# Reading a Mixed Surface: Substitutions in a Minibinder Against an HxlR-Type Domain

How does a small protein hold on to a surface that is greasy in one place and charged in the next? The target here is an HTH hxlR-type domain-containing protein, from a family of DNA-binding transcriptional regulators. The site offers aliphatic side chains that want to be buried, with basic, acidic and polar groups around them. A binder must fill the first without stranding the second.

The complexes are computed models, and every outcome below is a prediction drawn from them, not a laboratory measurement.

Target sequence: MSQRNTRVTVQVVNADACPVREVLDRVSGKWSVQILVAAAHGPIRFTELERSIEGISRRMLTLTLRNLERDGLITRTVHPTVPPKVEYELTPVARELHETLQRLTNWAERNRVYIAESRAAYDEEHRPDGAGADA

Starting binder, a minibinder of 70 residues: GFPRLSPRARAVARETASIFFGVDDPDDDAVRRAGPVDRFLALHYVLRTRDRNGLTAADVADLADFFYPR

Computed backbone of the complex, before any changes:
């Protein structure tokens, strides 16, 4: 009998779905975001993650990976080679999140000069009282 | 206190503070008291732009600690 009874999934969404802020909080930890970005390039081994994230302990990496797996953001795969190869990979949900953030922050970076210029022009036109420009 | 940042890392912190927090000083209280989502957006930006900003692994670690104090 398959464990894929769809009534459980629907009932969880309707009864216990987290608010958006809480969903985002689960990925917003200092180590979580670094793992997300490191794994976005493709499947990656534990030791490769450890090397790419300066200052993370093995204990913290293990804990953070477990939490990400529990949240459905990363998949742990054991390949049956000799010796076995364990890789971590972003789920489609996590990859979508990473790409959305990339597009959002790309937009901000591309427009930061325009925004700064717009703010400066506005402030010039709307100088505070007492700035010495009451001519 | 806040971590020491290399000149390059401080320039990135200043840029990030401007873009995401609207302040000129990365040590501004708005940055220091940021909520989890704001910290996430800032660090994600730092990580994604790391190579083009010439950040070393140490710079990235220092910026991570900078945006996630205590």
């Amino acid at each position: 009998m398959s464990q894929r009874n769809t009534r459980v999934t629907v009932q969880v969404v309707n009864a216990d779905a987290c608010p958006v802020r809480e969903v985002l909080d689960r990925v917003s930890g200092k180590w979580s975001v670094q793992i997300l970005v490191a794994a976005a390039h493709g499947p990656i081994r534990f030791t490769e993650l450890e090397r790419s994230i300066e200052g993370i302990s093995r204990r913290m990496l293990t804990l953070t990976l477990r939490n990400l797996e529990r949240d459905g953001l990363i998949t742990r795969t054991v390949h049956p080679t000799v010796p076995p190869k364990v890789e971590y990979e972003l789920t489609p949900v996590a990859r979508e999140l990473h790409e959305t953030l990339q597009r959002l922050t790309n937009w901000a970076e591309r427009n930061r000069v325009y925004i700064a210029e717009s703010r400066a022009a506005y402030d010039e036109e709307h100088r505070p009282d007492g700035a010495g420009a009451d001519a | 206190g806040f971590p020491r940042l290399s000149p390059r890392a401080r320039a990135v912190a200043r840029e990030t503070a401007s873009i995401f927090f609207g302040v000129d000083d990365p040590d501004d209280d708005a940055v220091r008291r940021a909520g989890p989502v704001d910290r996430f957006l800032a660090l994600h930006y730092v990580l994604r732009t790391r190579d083009r900003n010439g950040l070393t692994a140490a710079d990235v670690a220092d910026l991570a600690d900078f945006f996630y104090p205590r």

On the target, V33, L36, V37 and L101 form the greasy part, with H98, Q102 and T105 close by. K30 lies to one side; E109 and R112 lie to another. The binder covers them mainly with helix 1 and helix 3, while helix 4 and the loop after it reach K30 and its neighbors. Each trial changes one binder residue in the template, the best design so far, and a substitution is kept only if the prediction improves.

## Trial 1: E15->R

Binder residue E15, on helix 1, sits near the target's E109, acid facing acid. What happens when the charge is reversed?

Result: the arginine version is a better predicted binder, and R15 joins the template. R15 now forms a salt bridge with E109, while S18 gains an H-bond to R112 and I19 reaches E109. The likely reason is charge: a repulsive pair becomes an attractive one.

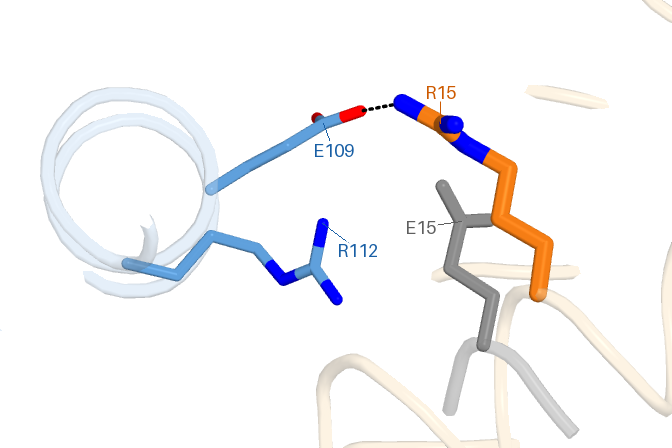
Binder substitution E15->R, with the old side chain in gray, the new one in orange and target residues E109 and R112 in blue. The close-ups each come from a single predicted structure, whose polar contacts are dashed; the discussion ignores those that don't recur across predictions.

## Trial 2: R48->E

Binder R48, in helix 3, lies against the target's Q102 and H-bonds to T105 and N106. Can an acid serve in its place?

Result: the modelled interaction gets weaker, so R48 stays. E48 keeps to Q102, now with an H-bond, but the links to T105 and N106 are gone. Nearby, F20 loses T105 and H44 loses V33. The shorter, oppositely charged side chain probably cannot replace what the arginine reaches.

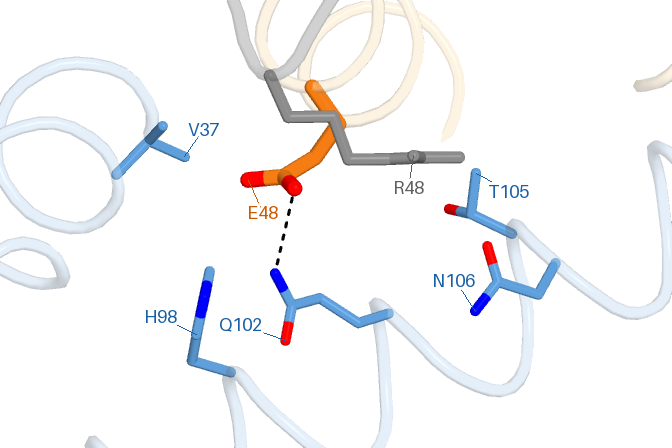
Binder substitution R48->E, shown with target residues V37, H98, Q102, T105 and N106.

## Trial 3: F20->Y

Binder F20, on helix 1, rests against the target's T105. Tyrosine keeps the ring and adds a hydroxyl. Is that addition welcome?

Result: F20->Y is expected to be a weaker binder, and the template keeps F20. Y20 still touches T105, but I19 no longer reaches E109. The added polar group may be poorly accommodated, though the contacts give only a thin explanation.

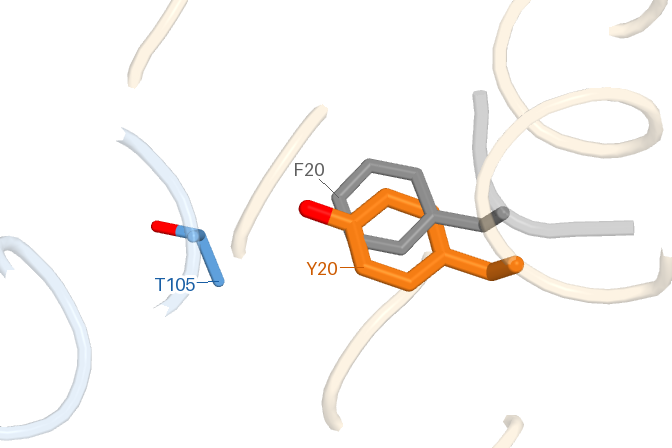
Binder substitution F20->Y, shown with target residue T105.

## Trial 4: Y68->F

Binder Y68, in the loop after helix 4, lies over the target's G29 and K30 and H-bonds to the backbone of S28. Here the hydroxyl is removed. Does the ring suffice alone?

Result: a predicted loss, so Y68 remains. F68 still covers G29 and K30 and touches S28, but it cannot make the H-bond. That missing bond is the likeliest cause, since the ring's contacts survive.

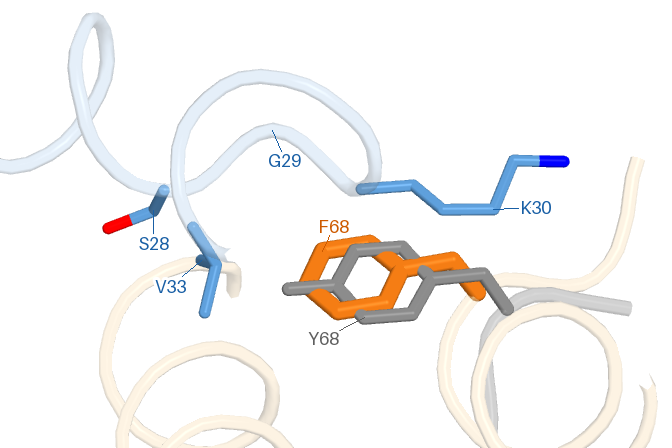
Binder substitution Y68->F, shown with target residues S28, G29, K30 and V33.

## Trial 5: H44->W

Binder H44, central in helix 3, touches V33, H98, L101 and Q102 on the target and H-bonds to H98. What does a much larger aromatic ring do here?

Result: the tryptophan design is predicted to bind more weakly, and H44 is retained. W44 gains V37 but gives up Q102 and the H-bond to H98. R15 also ends up near R112, a like charge. Tryptophan's bulk may be more than this spot readily takes.

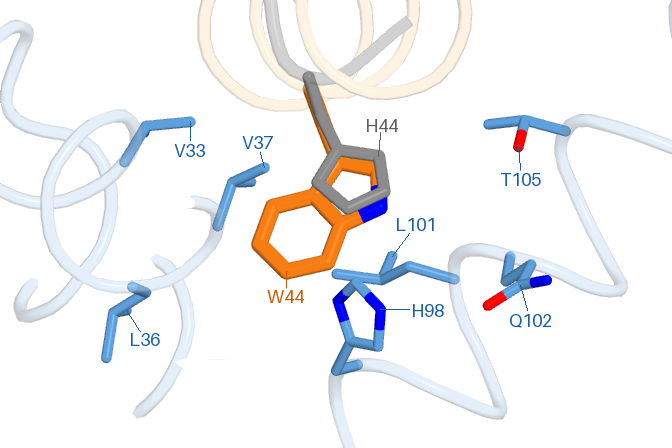
Binder substitution H44->W, shown with target residues V33, L36, V37, H98, L101, Q102 and T105.

## Trial 6: F20->H

Back on helix 1, F20 still lies against the target's T105. Histidine is also a ring, but smaller and more polar. Is being aromatic enough?

Result: a large predicted loss, and F20 stays. H20 makes no lasting contact with the target, S18 loses its H-bond to R112, and H44 loses V33. Together with the tyrosine trial, this suggests that position 20 prefers a ring without polar groups.

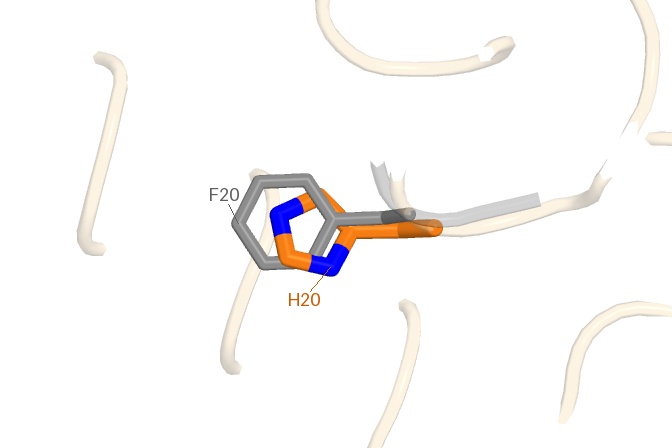
Binder substitution F20->H, with the old binder laid onto the new pose and no target residue close enough to be drawn.

## Trial 7: H44->F

H44 again, with its contacts to V33, H98, L101 and Q102 and its H-bond to H98. Phenylalanine gives up the polar ring but is smaller than tryptophan. Which matters more?

Result: this is a better predicted binder, and F44 joins R15 in the template. F44 keeps all four neighbors and adds V37, at the cost of the H-bond. Elsewhere, I19 reaches A108 and R48 forms a salt bridge with E109. A greasy ring of moderate size probably suits the aliphatic surroundings.

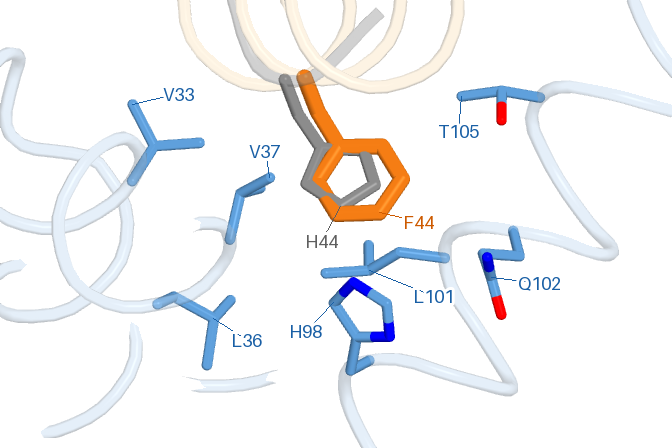
Binder substitution H44->F, shown with target residues V33, L36, V37, H98, L101, Q102 and T105.

## Trial 8: R15->I

Binder R15 now holds a salt bridge with the target's E109. Isoleucine carries no charge at all. How much does the bridge contribute?

Result: the prediction is essentially unchanged, so the template keeps R15. I15 has no stable contact with the target, and R48 loses its H-bond to N106, while V37 and F40 of the binder both touch L24. Perhaps much of the benefit at position 15 comes from removing the original acid rather than from the new bridge.

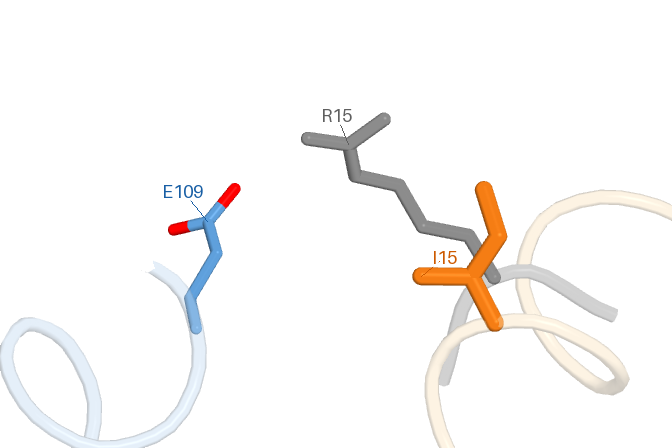
Binder substitution R15->I, shown with target residue E109.

## Trial 9: R15->Y

The same arginine, with the same bridge to E109, is replaced by a large aromatic residue. Does size make up for charge?

Result: the modelled interaction gets weaker, and R15 stays. Y15 lies against R112 instead, and I19 loses both A108 and E109. Lack of charge alone is an unlikely cause, since isoleucine was tolerated; the bulky ring may disturb its neighbor I19.

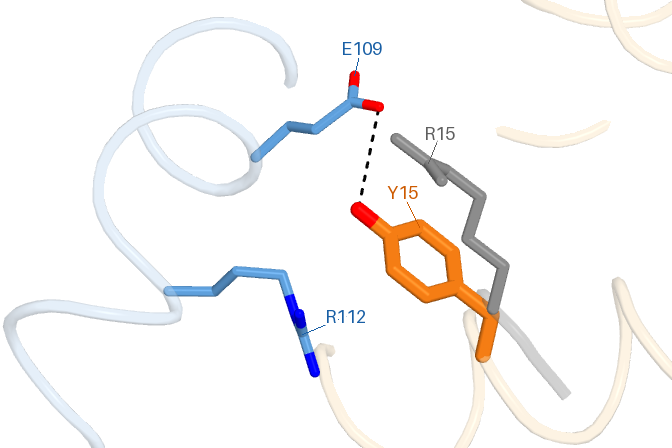
Binder substitution R15->Y, shown with target residues E109 and R112.

## Trial 10: L41->W

Binder L41, in helix 3, touches the target's L104. Tryptophan offers far more surface. Does the helix have room for it?

Result: the substitution is predicted to bind far more weakly, so L41 is kept. W41 does touch more of the target, reaching L101 and T105 as well as L104, yet F20 loses T105. The side chain is probably too large here, and its extra contacts do not pay for the disruption.

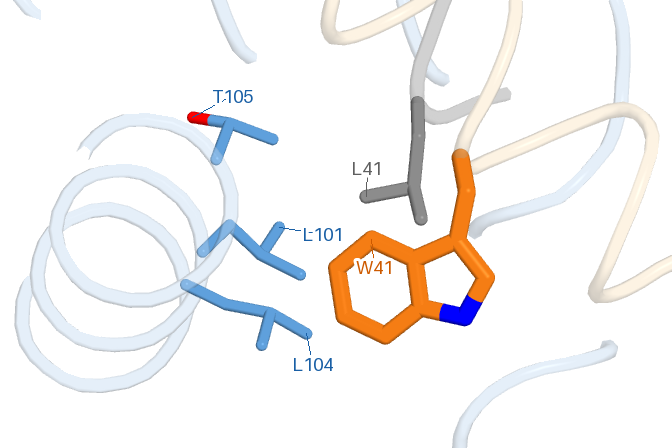
Binder substitution L41->W, shown with target residues L101, L104 and T105.

## Trial 11: F44->I

Binder F44 now touches V33, V37, H98, L101 and Q102. Isoleucine is just as greasy but has no ring. Is greasiness the whole requirement?

Result: a large predicted loss, and F44 remains. I44 holds V33 and L101 and picks up T105, but leaves V37, H98 and Q102 uncovered. The smaller side chain likely cannot span the patch as the ring does.

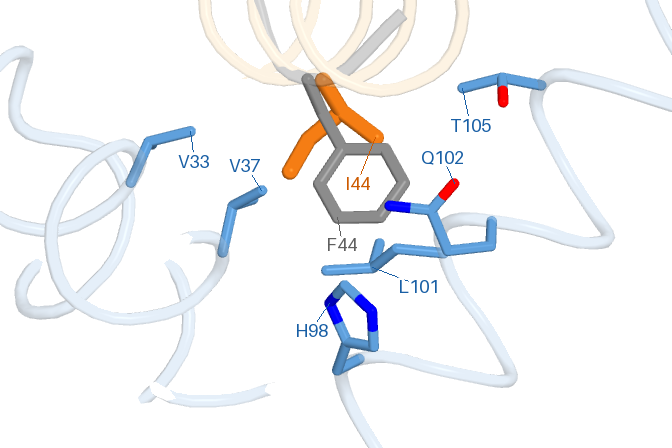
Binder substitution F44->I, shown with target residues V33, V37, H98, L101, Q102 and T105.

## Trial 12: S18->N

Binder S18, on helix 1, H-bonds to the target's R112. Asparagine is larger but also polar and uncharged. Can it do the same job?

Result: there is no real change in predicted binding, and the template keeps S18. N18 makes the same H-bond to R112, which plausibly explains the tie.

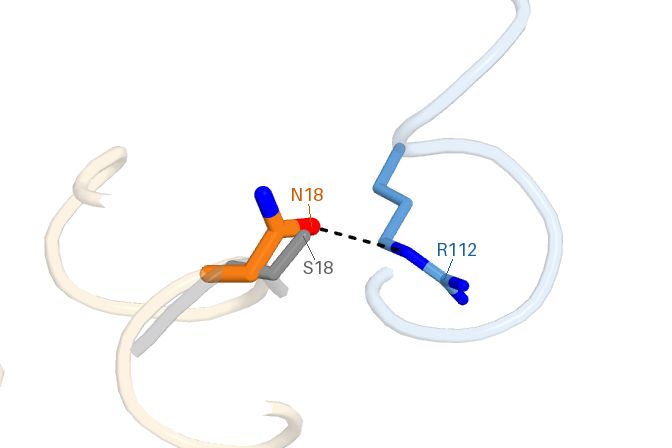
Binder substitution S18->N, shown with target residue R112.

## Trial 13: L43->I

Binder L43, in helix 3, covers the target's V33 and the side of K30. Isoleucine has the same atoms in a different arrangement. Does shape alone count?

Result: yes, by a wide margin; L43->I is expected to be a much weaker binder, and L43 stays. I43 still touches V33 but no longer K30. The altered branching may fit poorly, although one lost contact hardly accounts for so large a drop.

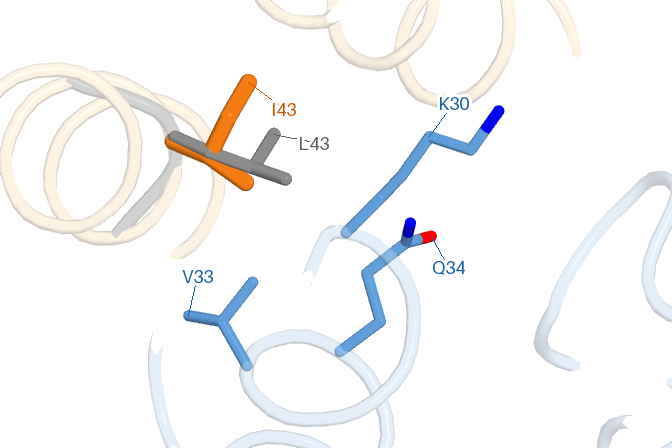
Binder substitution L43->I, shown with target residues K30, V33 and Q34.

## Trial 14: R48->E

This substitution returns in a changed template, which now has F44 instead of H44. Binder R48 touches Q102 and N106, H-bonds to T105 and N106, and forms a salt bridge with E109. Does the new neighbor alter the answer?

Result: it does. This time the glutamate design is predicted to bind more tightly, and E48 enters the template with R15 and F44. E48 H-bonds to both H98 and Q102, and F44 gains T105. A likely reason is that H98, no longer H-bonded to residue 44, is free to pair with E48.

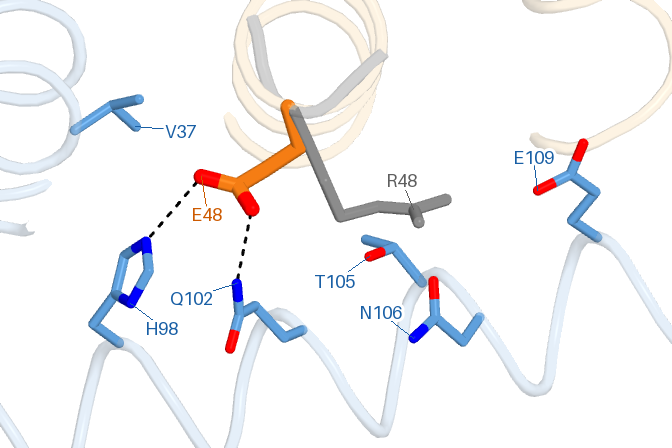
Binder substitution R48->E in the F44 template, shown with target residues V37, H98, Q102, T105, N106 and E109.

## Trial 15: I19->H

Binder I19, on helix 1, nestles among A108, E109 and R112 of the target. What if this greasy residue becomes a polar ring?

Result: the predicted loss is large, and I19 is retained. H19 only grazes R112, and F20 loses T105. Histidine probably fails to replace the greasy contact that isoleucine makes.

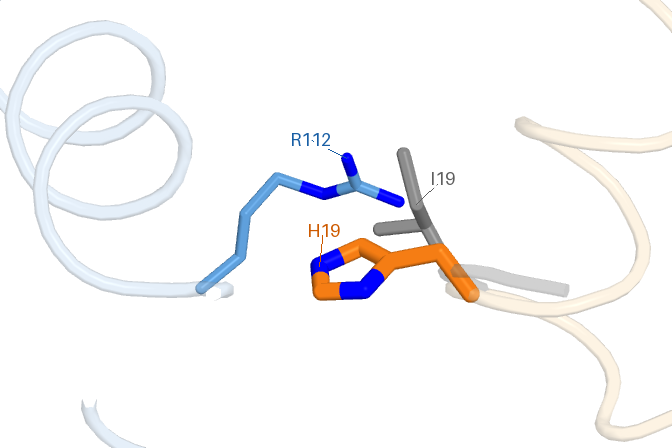
Binder substitution I19->H, with the old binder laid onto the new pose and target residue R112 shown.

## Trial 16: F40->Y

Binder F40, in helix 3, touches V27, S28, V33 and L101 on the target. Tyrosine adds a hydroxyl to the same ring. Can this neighborhood take it?

Result: the tyrosine version is a poorer predicted binder, so F40 stays. Y40 trades V27 for L24 and keeps the rest. A polar group among mostly greasy neighbors is a plausible cost.

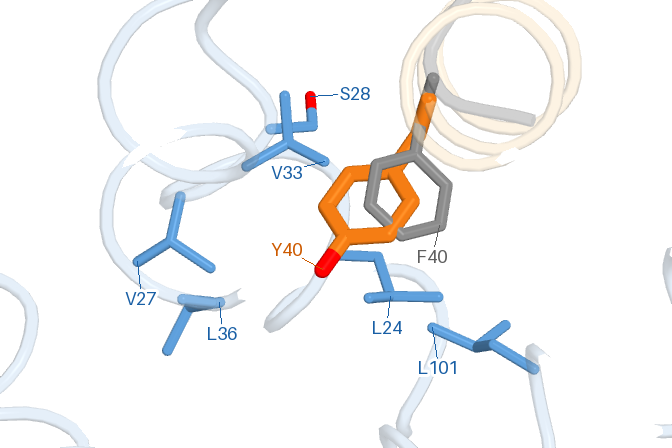
Binder substitution F40->Y, shown with target residues L24, V27, S28, V33, L36 and L101.

## The final design

The overall best is the template from trial 14, carrying E15->R/H44->F/R48->E. It is expected to be a much stronger binder than the starting design.

Final binder: GFPRLSPRARAVARRTASIFFGVDDPDDDAVRRAGPVDRFLALFYVLETRDRNGLTAADVADLADFFYPR

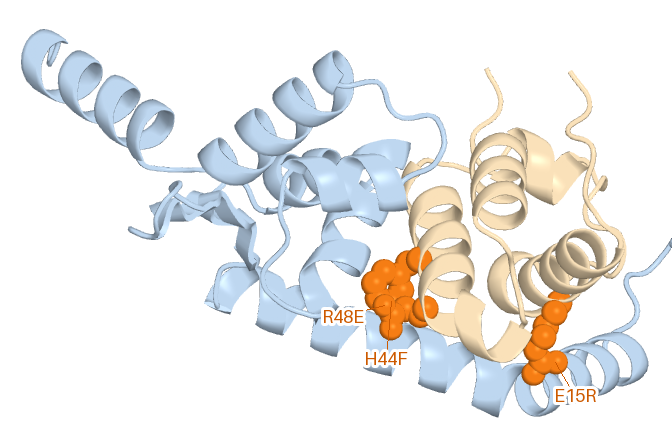
The whole final complex, with the target in pale blue, the binder in pale orange and the side chains that differ from the start as orange spheres.

## What this target wants from a binder

The predictions favor a greasy core on helix 3. Position 44 does best with phenylalanine: histidine, tryptophan and isoleucine all do less well, so the site seems to want a ring of moderate size. Position 40 favors phenylalanine over tyrosine, and positions 41 and 43 favor leucine over the one alternative tried at each.

On helix 1, position 20 wants a plain phenylalanine and position 19 a greasy isoleucine. Position 18 needs only a small polar partner for R112; serine and asparagine serve equally.

Near E109, the predictions favor avoiding an acid at position 15. Arginine and isoleucine come out level there, while tyrosine does worse. Position 48 depends on its neighbor: glutamate helps beside F44 but not beside H44, so a substitution that fails once can merit another try when its surroundings change. At the far edge, Y68 should keep the hydroxyl that bonds to the backbone of S28. D65 and R52 form salt bridges with K30 and E109, but neither was varied, so their value remains untested.

Above all, avoid polar groups in the greasy patch and bulk where space is short. As L41->W shows, touching more of the target does not guarantee stronger predicted binding.